# Minibinder design against a Tigriopus californicus F5/8 type C domain

A phenylalanine on a β-strand lies at the heart of this site, with a tyrosine, an isoleucine and a methionine beside it in sequence and charged residues further out. The target is an F5/8 type C domain-containing protein from the copepod Tigriopus californicus, possibly just one domain of it, and the binder has 68 residues. All structures here are models, and each outcome reflects a predicted interface score rather than a measured affinity.

Target sequence: MCNGIQGMYWLPRSNSTISGYFIMDLGLHMQIQQFKMRNDYHDVKNSGSKDIEIKISNYTDSAWMSVVNVTLDDPLLFGHCDTPLEVIKIPHAIICRYVFLIAHTSYRKAAALRYFDVE

Starting binder: ELVDVFDRDGELVAEIEAEDALLIIRKPDRTAVLRLKYRDEDGEPRERAYRYEVDDDGRLDLVEELPV

Backbone model:
């Protein structure tokens, strides 16, 4: 069995750029300084997040500030369950409540993650 | 966008062509809710929501469809 966040896959219509997103509510305003994630490859969905942006805010729907732009490794390279834990530190600890993750592109047909957390 | 919903056993329980899909993960409660906005066969706007639990390994396990 694979570990991480599962059950959410975006399969956009078969055209150029594939994207997906989600919001993590931290429950309170807290100081964060890094993000952790595992990419996801699903044989049927042909998934794999590529260009990821992470924004933060004190609100669920506004005032998003971009704090990460990263290109993840193709999860196909690691086998179905063996994608590495990516740790992305931000230069300065920031106070926020909401974290908005956007996968702007994917390696194949869908963006997906099997794990995401904020510390 | 096309959204697939899987149960805890990995079986596909829904596939929805959504106009909007928003997953909110509530970290302290270890829960998540997926809300989908789509149109039915008659073009009428519909919503659907699913509740998930985050297990000790960080996986999202489908618990139930929520009333909307």
């Amino acid at each position: 069995m694979c570990n991480g966040i599962q059950g959410m896959y975006w399969l956009p219509r078969s055209n150029s750029t594939i994207s997906g997103y989600f919001i993590m509510d931290l429950g309170l305003h807290m100081q964060i300084q890094q993000f952790k994630m595992r990419n996801d490859y699903h044989d049927v969905k042909n998934s794999g997040s590529k260009d990821i942006e992470i924004k933060i805010s004190n609100y669920t729907d506004s005032a998003w500030m971009s704090v990460v732009n990263v290109t993840l490794d193709d999860p196909l390279l690691f086998g179905h369950c063996d994608t590495p834990l990516e740790v992305i530190k931000i230069p300065h600890a920031i106070i926020c409540r909401y974290v908005f993750l956007i996968a702007h592109t994917s390696y194949r047909k869908a963006a997906a993650l099997r794990y995401f957390d904020v510390e | 966008e096309l959204v697939d919903v899987f149960d805890r056993d990995g079986e596909l329980v829904a596939e929805i062509e959504a106009e909007d899909a928003l997953l909110i993960i509530r970290k302290p409660d270890r829960t998540a809710v997926l809300r989908l906005k789509y149109r039915d066969e008659d073009g009428e706007p519909r919503e659907r929501a699913y509740r998930y639990e985050v297990d000790d390994d960080g996986r999202l396990d489908l618990v139930e469809e929520l009333p909307v």

The binder's second strand pairs with the target strand carrying Phe22, through backbone hydrogen bonds to the target's Ile23 and Asp25. Its first strand reaches the target's Trp10, Leu11 and Lys45, and its fifth lies near the target's N-terminus. Each round mutates the baseline, the best design so far, and is compared with it. Mutations always refer to the binder.

## Round 1: A21M/K27I

A21M/K27I ranks far lower than the starting design. The binder's Ala21 makes a backbone hydrogen bond to the target's Tyr21, while Lys27, in a loop, packs on the target's Met24 and Leu26, forms a salt bridge with Asp117 and hydrogen-bonds to the backbones of Asp25 and Val118. Isoleucine lacks lysine's reach and charge, but the variant has no reliable pose to show what goes wrong.

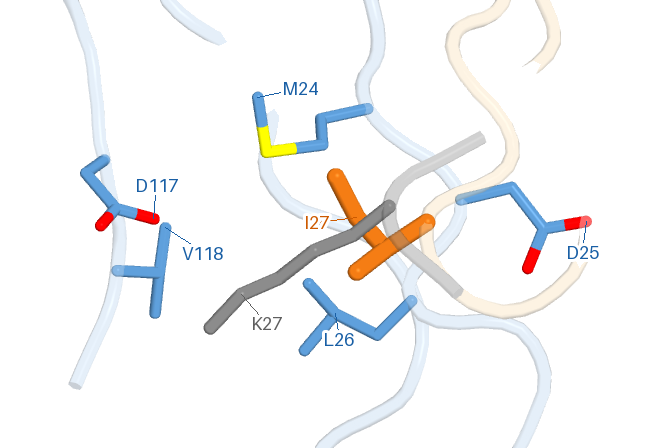
K27I near the target's Met24, Asp25, Leu26, Asp117 and Val118, with the old side chain gray, the new one orange and target residues blue. Throughout, dashed lines are the polar contacts of just the one model drawn; the text goes by what most predictions agree on, which may be fewer bonds.

## Round 2: L22S/I25S

L22S/I25S is inferior by the score. On the pairing strand, the binder's Leu22 covers the target's Tyr21 and Ile23, and Ile25 covers Phe22 and Met24. Small, polar serines probably leave these hydrophobic surfaces poorly buried, although the variant cannot be placed with confidence.

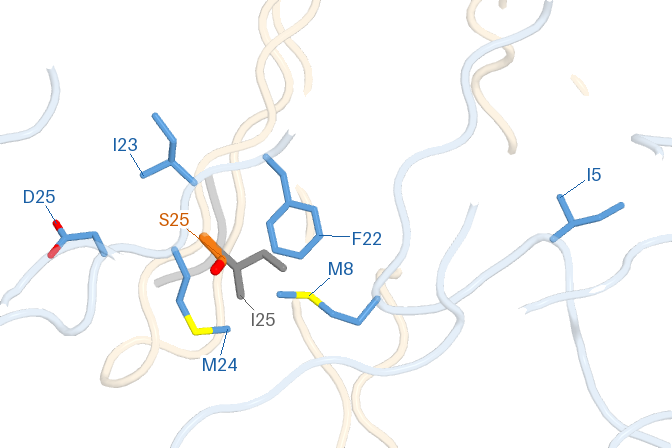
I25S with the target's Phe22, Ile23, Met24 and Asp25.

## Round 3: E1M/L60Y

Predicted affinity is higher with E1M/L60Y. The binder's first residue packs on the target's Trp10 before and after, and uncharged methionine may suit the indole ring better than glutamate does. On the fifth strand, Leu60 rests on the target's Ile5, whereas Tyr60 only grazes Ile5 and Gln6. The binder's Arg26 also ceases to crowd the target's like-charged Arg97. Neither mutation can be credited alone, and both enter the baseline.

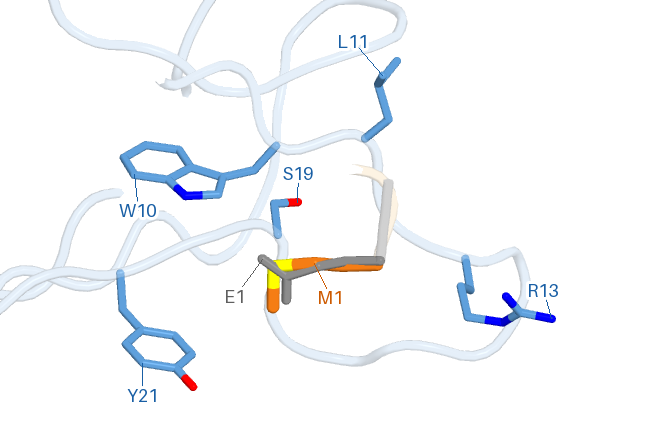
E1M with the target's Trp10, Leu11, Arg13, Ser19 and Tyr21.

## Round 4: L2M/G58F

L2M/G58F is predicted to be harmful. The binder's Leu2 packs on the target's Leu11 and shares a backbone hydrogen bond with it, while methionine hardly reaches it. On the fifth strand, Phe58 packs on the target's Tyr115 and Phe116, where glycine offers little. However, the pose shifts and the binder loses contacts with the target's Trp10 and Lys45, which may outweigh that gain.

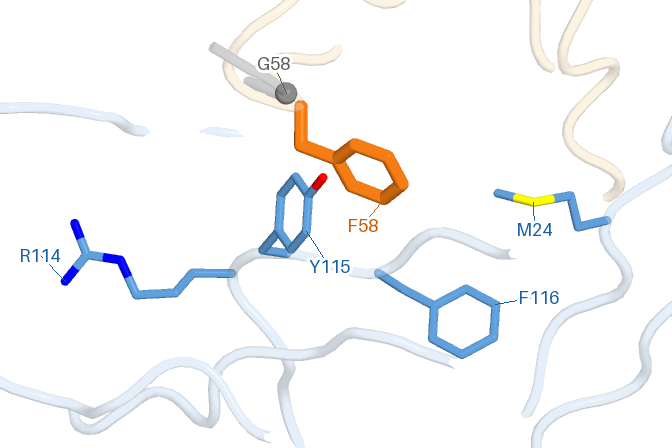
G58F with the target's Met24, Arg114, Tyr115 and Phe116.

## Round 5: V5I/D20H

The V5I/D20H variant ranks lower. The binder's Val5, on the first strand, only brushes the target's Gly7, while Asp20, on the second, hydrogen-bonds to the target's Tyr21. Neither replacement keeps a steady contact, and the missing hydrogen bond may contribute to the drop.

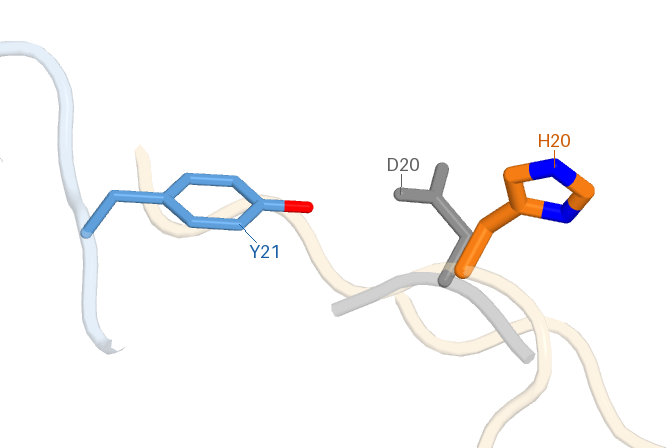
D20H beside the target's Tyr21.

## Round 6: I25D/R59G

I25D/R59G is predicted to be damaging. Aspartate at binder position 25 gives up the packing on the target's Phe22 and the backbone bond to Ile23, and brings a negative charge near Asp117. Glycine at 59 loses arginine's packing on the target's Gly4. The binder's Lys27 also loses its backbone bond to the target's Asp25, suggesting looser strand pairing.

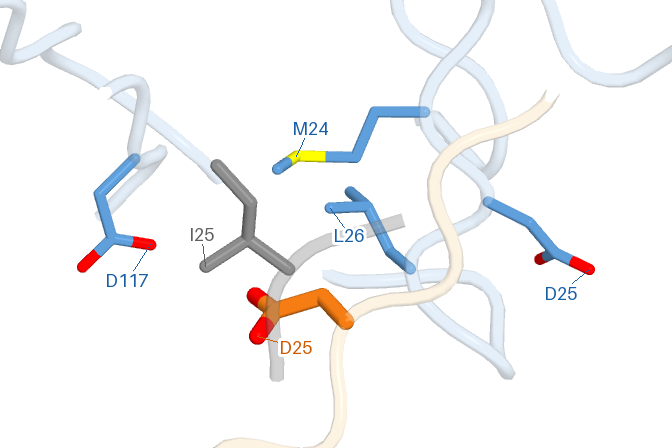
I25D near the target's Met24, Asp25, Leu26 and Asp117, with the old binder laid onto the new pose.

## Round 7: L23Y/Y60A

Predicted affinity is much lower with L23Y/Y60A. Tyrosine at binder position 23 keeps leucine's packing on the target's Met8 and Phe22 and its backbone bond to Ile23. Ala60 still skims the target's Gln6, though no longer Ile5, and the binder's Leu2 loses its backbone bond to the target's Leu11. These modest changes do not explain so large a fall.

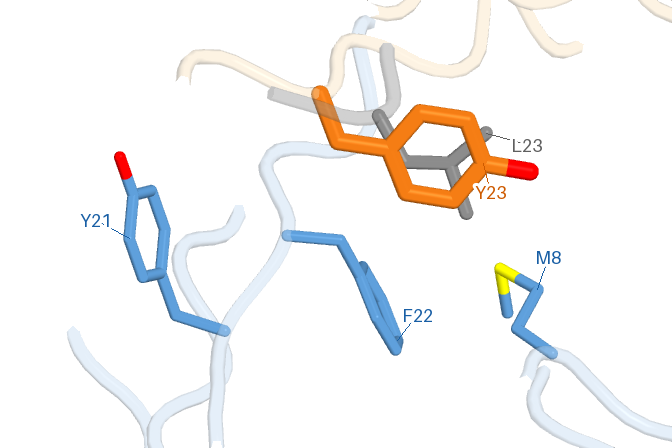
L23Y with the target's Met8, Tyr21 and Phe22.

## Round 8: E17P/K27Q

E17P/K27Q is far inferior by the score. The binder's Glu17, on the second strand, forms a salt bridge with the target's Arg13, which proline cannot do. Neutral Gln27 keeps none of lysine's steady contacts, including the bridge to the target's Asp117. The binder's Ile25 also comes off the target's Phe22, so the damage seems to spread along the strand.

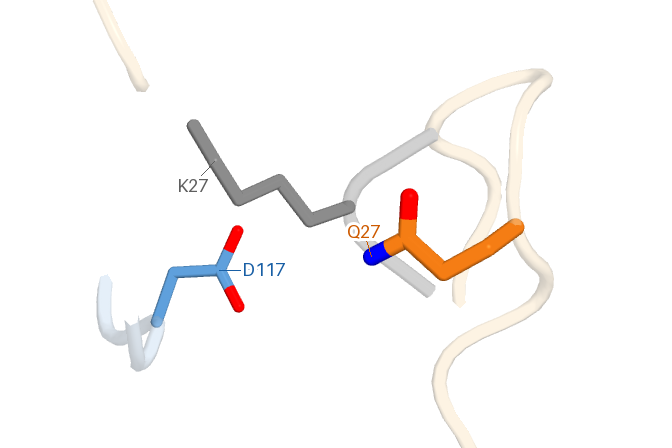
K27Q near the target's Asp117, with the old binder laid onto the new pose.

## Round 9: E17R/Y52P

E17R/Y52P ranks far below the baseline. Arginine reverses the charge facing the target's Arg13. Proline replaces a fourth-strand tyrosine that packs on the target's Gln6, and it lacks the backbone NH used in sheet bonding. Either could be disruptive, but no trustworthy pose emerges.

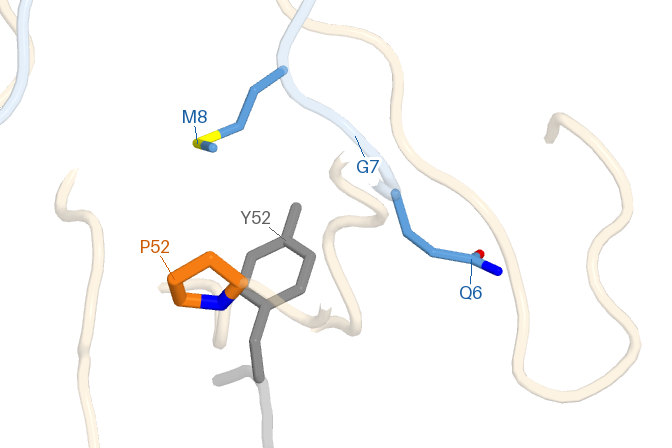
Y52P near the target's Gln6, Gly7 and Met8, with the variant laid onto the earlier design's pose.

## Round 10: G58I/R59N

G58I/R59N is predicted to be very harmful. Isoleucine gains packing on the target's Tyr115, but asparagine trades arginine's contact with the target's Gly4 for a glancing one with Gln6. The binder also loses packing on the target's Met8 and Lys45 and the backbone bond to Leu11, losses that one added contact apparently cannot offset.

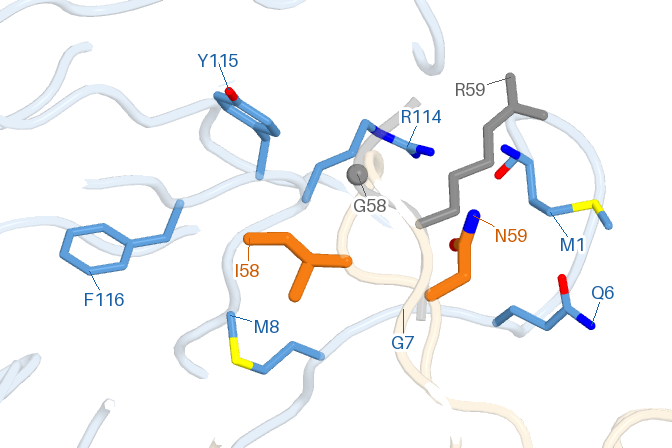
G58I/R59N with the target's Gln6, Gly7, Met8, Arg114, Tyr115 and Phe116.

## Round 11: E17I/Y52T

With E17I/Y52T, predicted affinity is far lower. Neither new residue holds a steady contact, so the salt bridge to the target's Arg13 and the packing on Gln6 both disappear. The pose moves, pulling the binder's first strand off the target's Trp10 and Leu11. Both original side chains may help seat the binder.

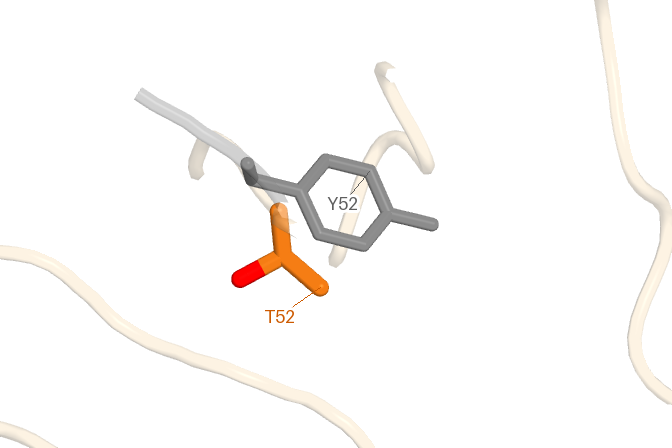
Y52T, with the old binder laid onto the new pose and no target residue close enough to draw.

## Round 12: L2H/I25L

L2H/I25L is predicted to be strongly damaging. Histidine still packs on the target's Leu11 but loses the backbone bond. Leucine at 25 keeps only the packing on the target's Met24, without Phe22 or either backbone bond, and the binder's salt bridge to the target's Arg13 breaks. Isoleucine's β-branched shape favors strands, so hydrophobicity alone may not be enough here.

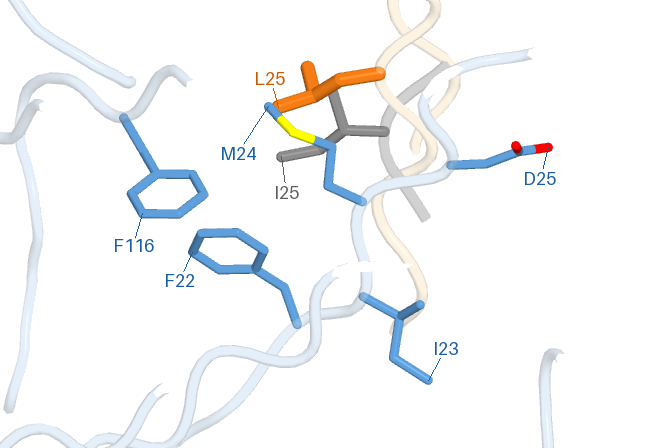
I25L with the target's Phe22, Ile23, Met24, Asp25 and Phe116.

## Round 13: F6M/R26H

F6M/R26H is predicted to be tolerated, ranking about level with the baseline, and is not kept. Methionine gives up the ring's packing on the target's Gly7, Tyr9 and Lys45, and the binder's Glu15 loses its salt bridge to that lysine. Histidine, like arginine, just skims the target's Asp25. These contacts seem to carry little weight.

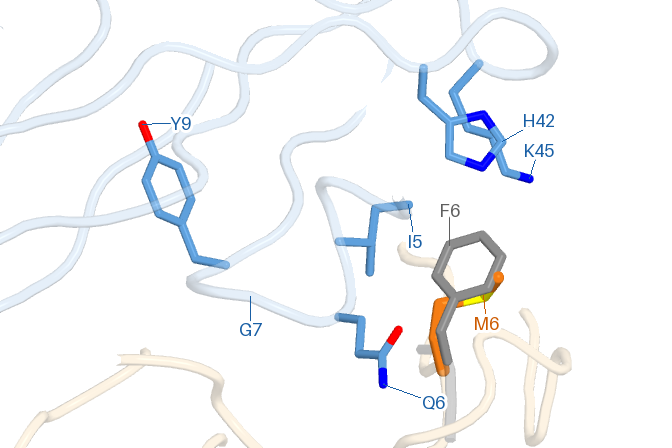
F6M with the target's Gly7, Tyr9, His42 and Lys45.

## Round 14: I25V/R59E

I25V/R59E ranks lower. Valine is β-branched but one carbon smaller, and it keeps the target's Met24 and Asp25 while losing Phe22 and the backbone bond to Ile23. Glutamate swaps packing on the target's Gly4 for a salt bridge with Arg114. That new charge pair may be too little to make up for a looser central strand.

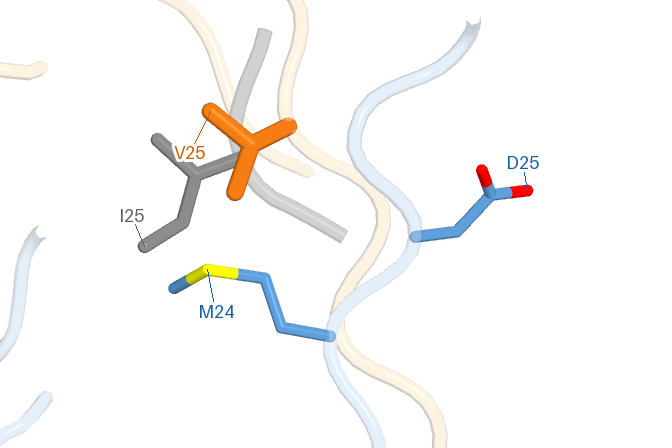
I25V near the target's Met24 and Asp25, with the old binder laid onto the new pose.

## Round 15: E17Q/Y60L

E17Q/Y60L is predicted to be harmless, with no real gain, so the baseline stands. Glutamine loses the salt bridge but still packs on the target's Arg13, suggesting that a long polar side chain can suffice without the charge. Leucine at 60 packs on the target's Met8, in place of tyrosine's light touch on Ile5 and Gln6.

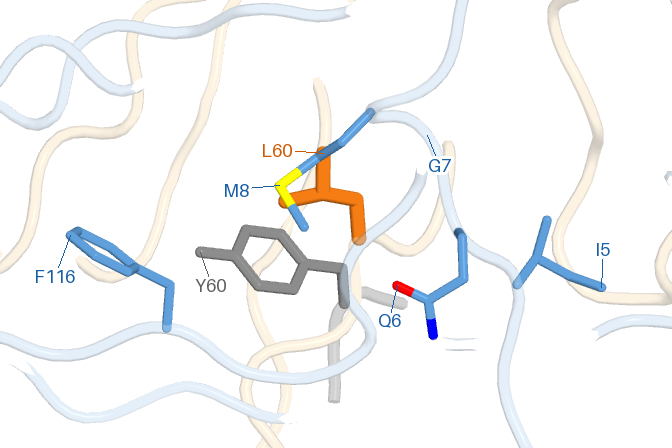
Y60L with the target's Ile5, Gln6, Gly7, Met8 and Phe116.

## Round 16: G58F/Y60F

G58F/Y60F is superior by the score, and both mutations join the baseline. Where glycine only grazes the target's Arg114 and Tyr115, Phe58 packs on Ile5, Phe22, Leu113, Arg114, Tyr115 and Phe116. Phe60 keeps tyrosine's light contacts. The binder's Lys27 regains its bond to the target's Val118 backbone, while contacts with Lys45 are lost.

Filling this largely hydrophobic patch is a plausible source of the gain. Yet G58F also appears in the lower-ranked variant of round 4, with less extensive packing, so its value seems to depend on the accompanying residues.

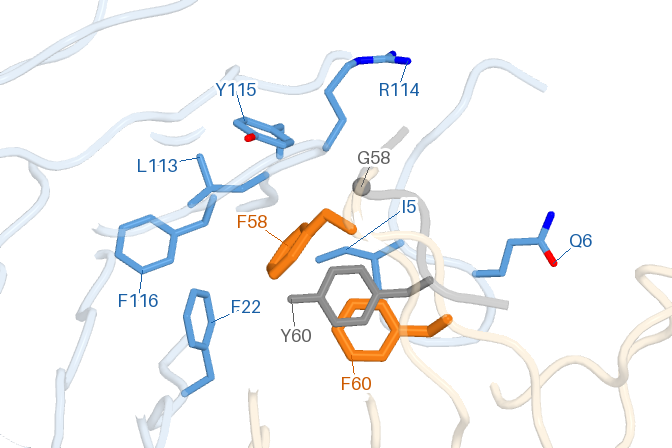
G58F/Y60F with the target's Ile5, Phe22, Leu113, Arg114, Tyr115 and Phe116.

## Round 17: L2M/D56E

L2M/D56E leaves predicted affinity about unchanged and is not carried forward. Methionine loses both the packing and the backbone bond to the target's Leu11. In a binder loop, Glu56 brushes the target's Tyr115 just as aspartate does. The Leu11 contact appears dispensable in this baseline, so L2M cannot simply be blamed for round 4.

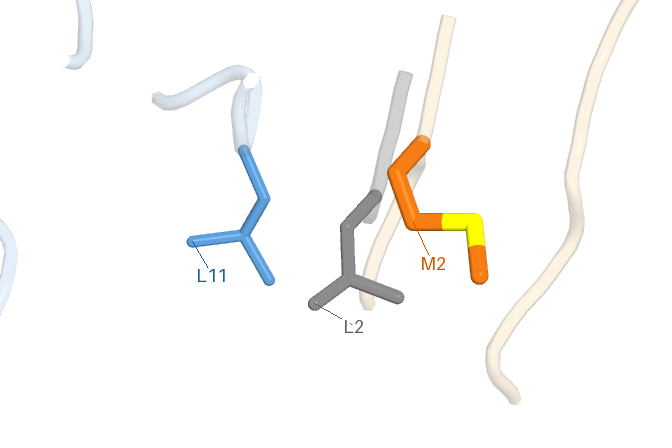
L2M beside the target's Leu11.

## Round 18: I25D/K27L

I25D/K27L ranks about the same as the baseline, which stays in place. The new aspartate loses isoleucine's packing and backbone bonds and sits near the target's like-charged Asp25, while leucine keeps none of lysine's steady contacts. The pose shifts, with the binder's Met1 reaching the target's Gly20 and Tyr21, and its Phe6 reaching His42. The contacts do not explain the level result, which may reflect a different way of docking.

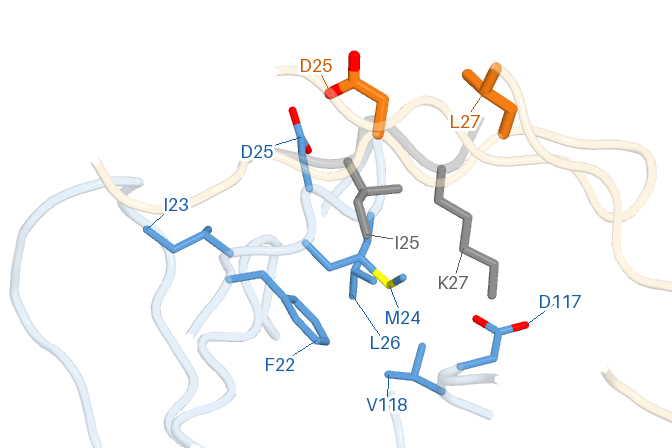
I25D/K27L with the target's Phe22, Met24, Asp25, Leu26 and Asp117.

## Round 19: L2A/L23G

Predicted affinity is lower for L2A/L23G. Alanine scarcely reaches the target's Leu11. Glycine keeps the backbone bond to the target's Ile23 but has no side chain to cover Phe22, and its flexibility may weaken the strand. The binder's Glu17 also loses hold of the target's Arg13.

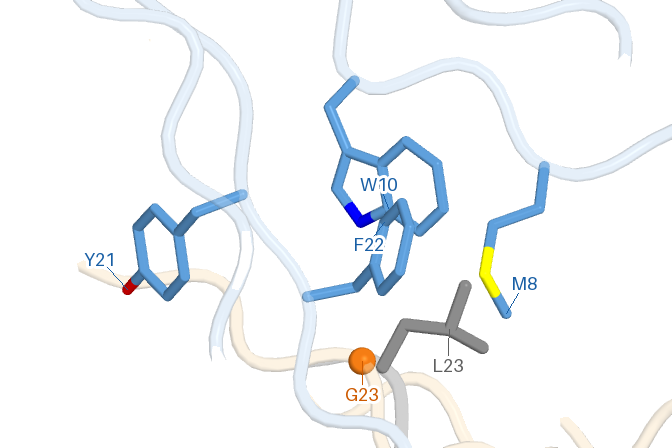
L23G with the target's Met8, Trp10, Tyr21 and Phe22.

## The final design

The best design comes from round 16 and carries E1M/G58F/L60F relative to the start. It ranks far higher than the starting binder, and its interface is predicted with confidence.

Final binder: MLVDVFDRDGELVAEIEAEDALLIIRKPDRTAVLRLKYRDEDGEPRERAYRYEVDDDFRFDLVEELPV

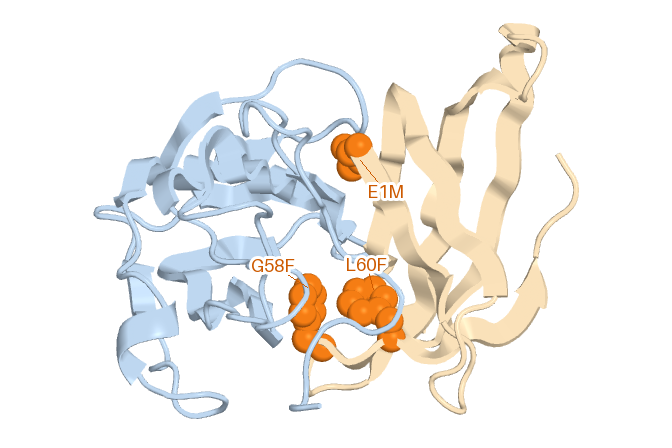
The whole final complex, with the target pale blue, the binder pale orange and side chains that differ from the start as orange spheres.

## What this target wants from a binder

The predictions favor a strand paired with the target's Ile23 and Asp25, with hydrophobic side chains on both faces: the binder's Leu22 on the target's Tyr21 and Ile23, Leu23 on Phe22, and Ile25 on Phe22 and Met24. Just beyond it, they favor Lys27, which combines packing with a salt bridge to the target's Asp117. Every variant at 25 or 27 ranks lower except the one that docks differently.

Around this core, the best model places Phe58 against the target's Ile5, Phe22 and Leu113 to Phe116, and Met1 on the target's Trp10. It also does well with a sizeable hydrophobic or aromatic residue at 60, and glutamate or glutamine at 17, facing the target's Arg13. Binder positions 6, 26 and 56 tolerate the changes tried.

The predictions disfavor small or polar residues on the pairing strand, even close substitutes for Ile25, prolines in strands, and a positive charge opposite the target's Arg13. Variants that replace the binder's Asp20, Tyr52 or Arg59 also rank lower. Because every round changes two residues, these preferences remain inferences about individual positions.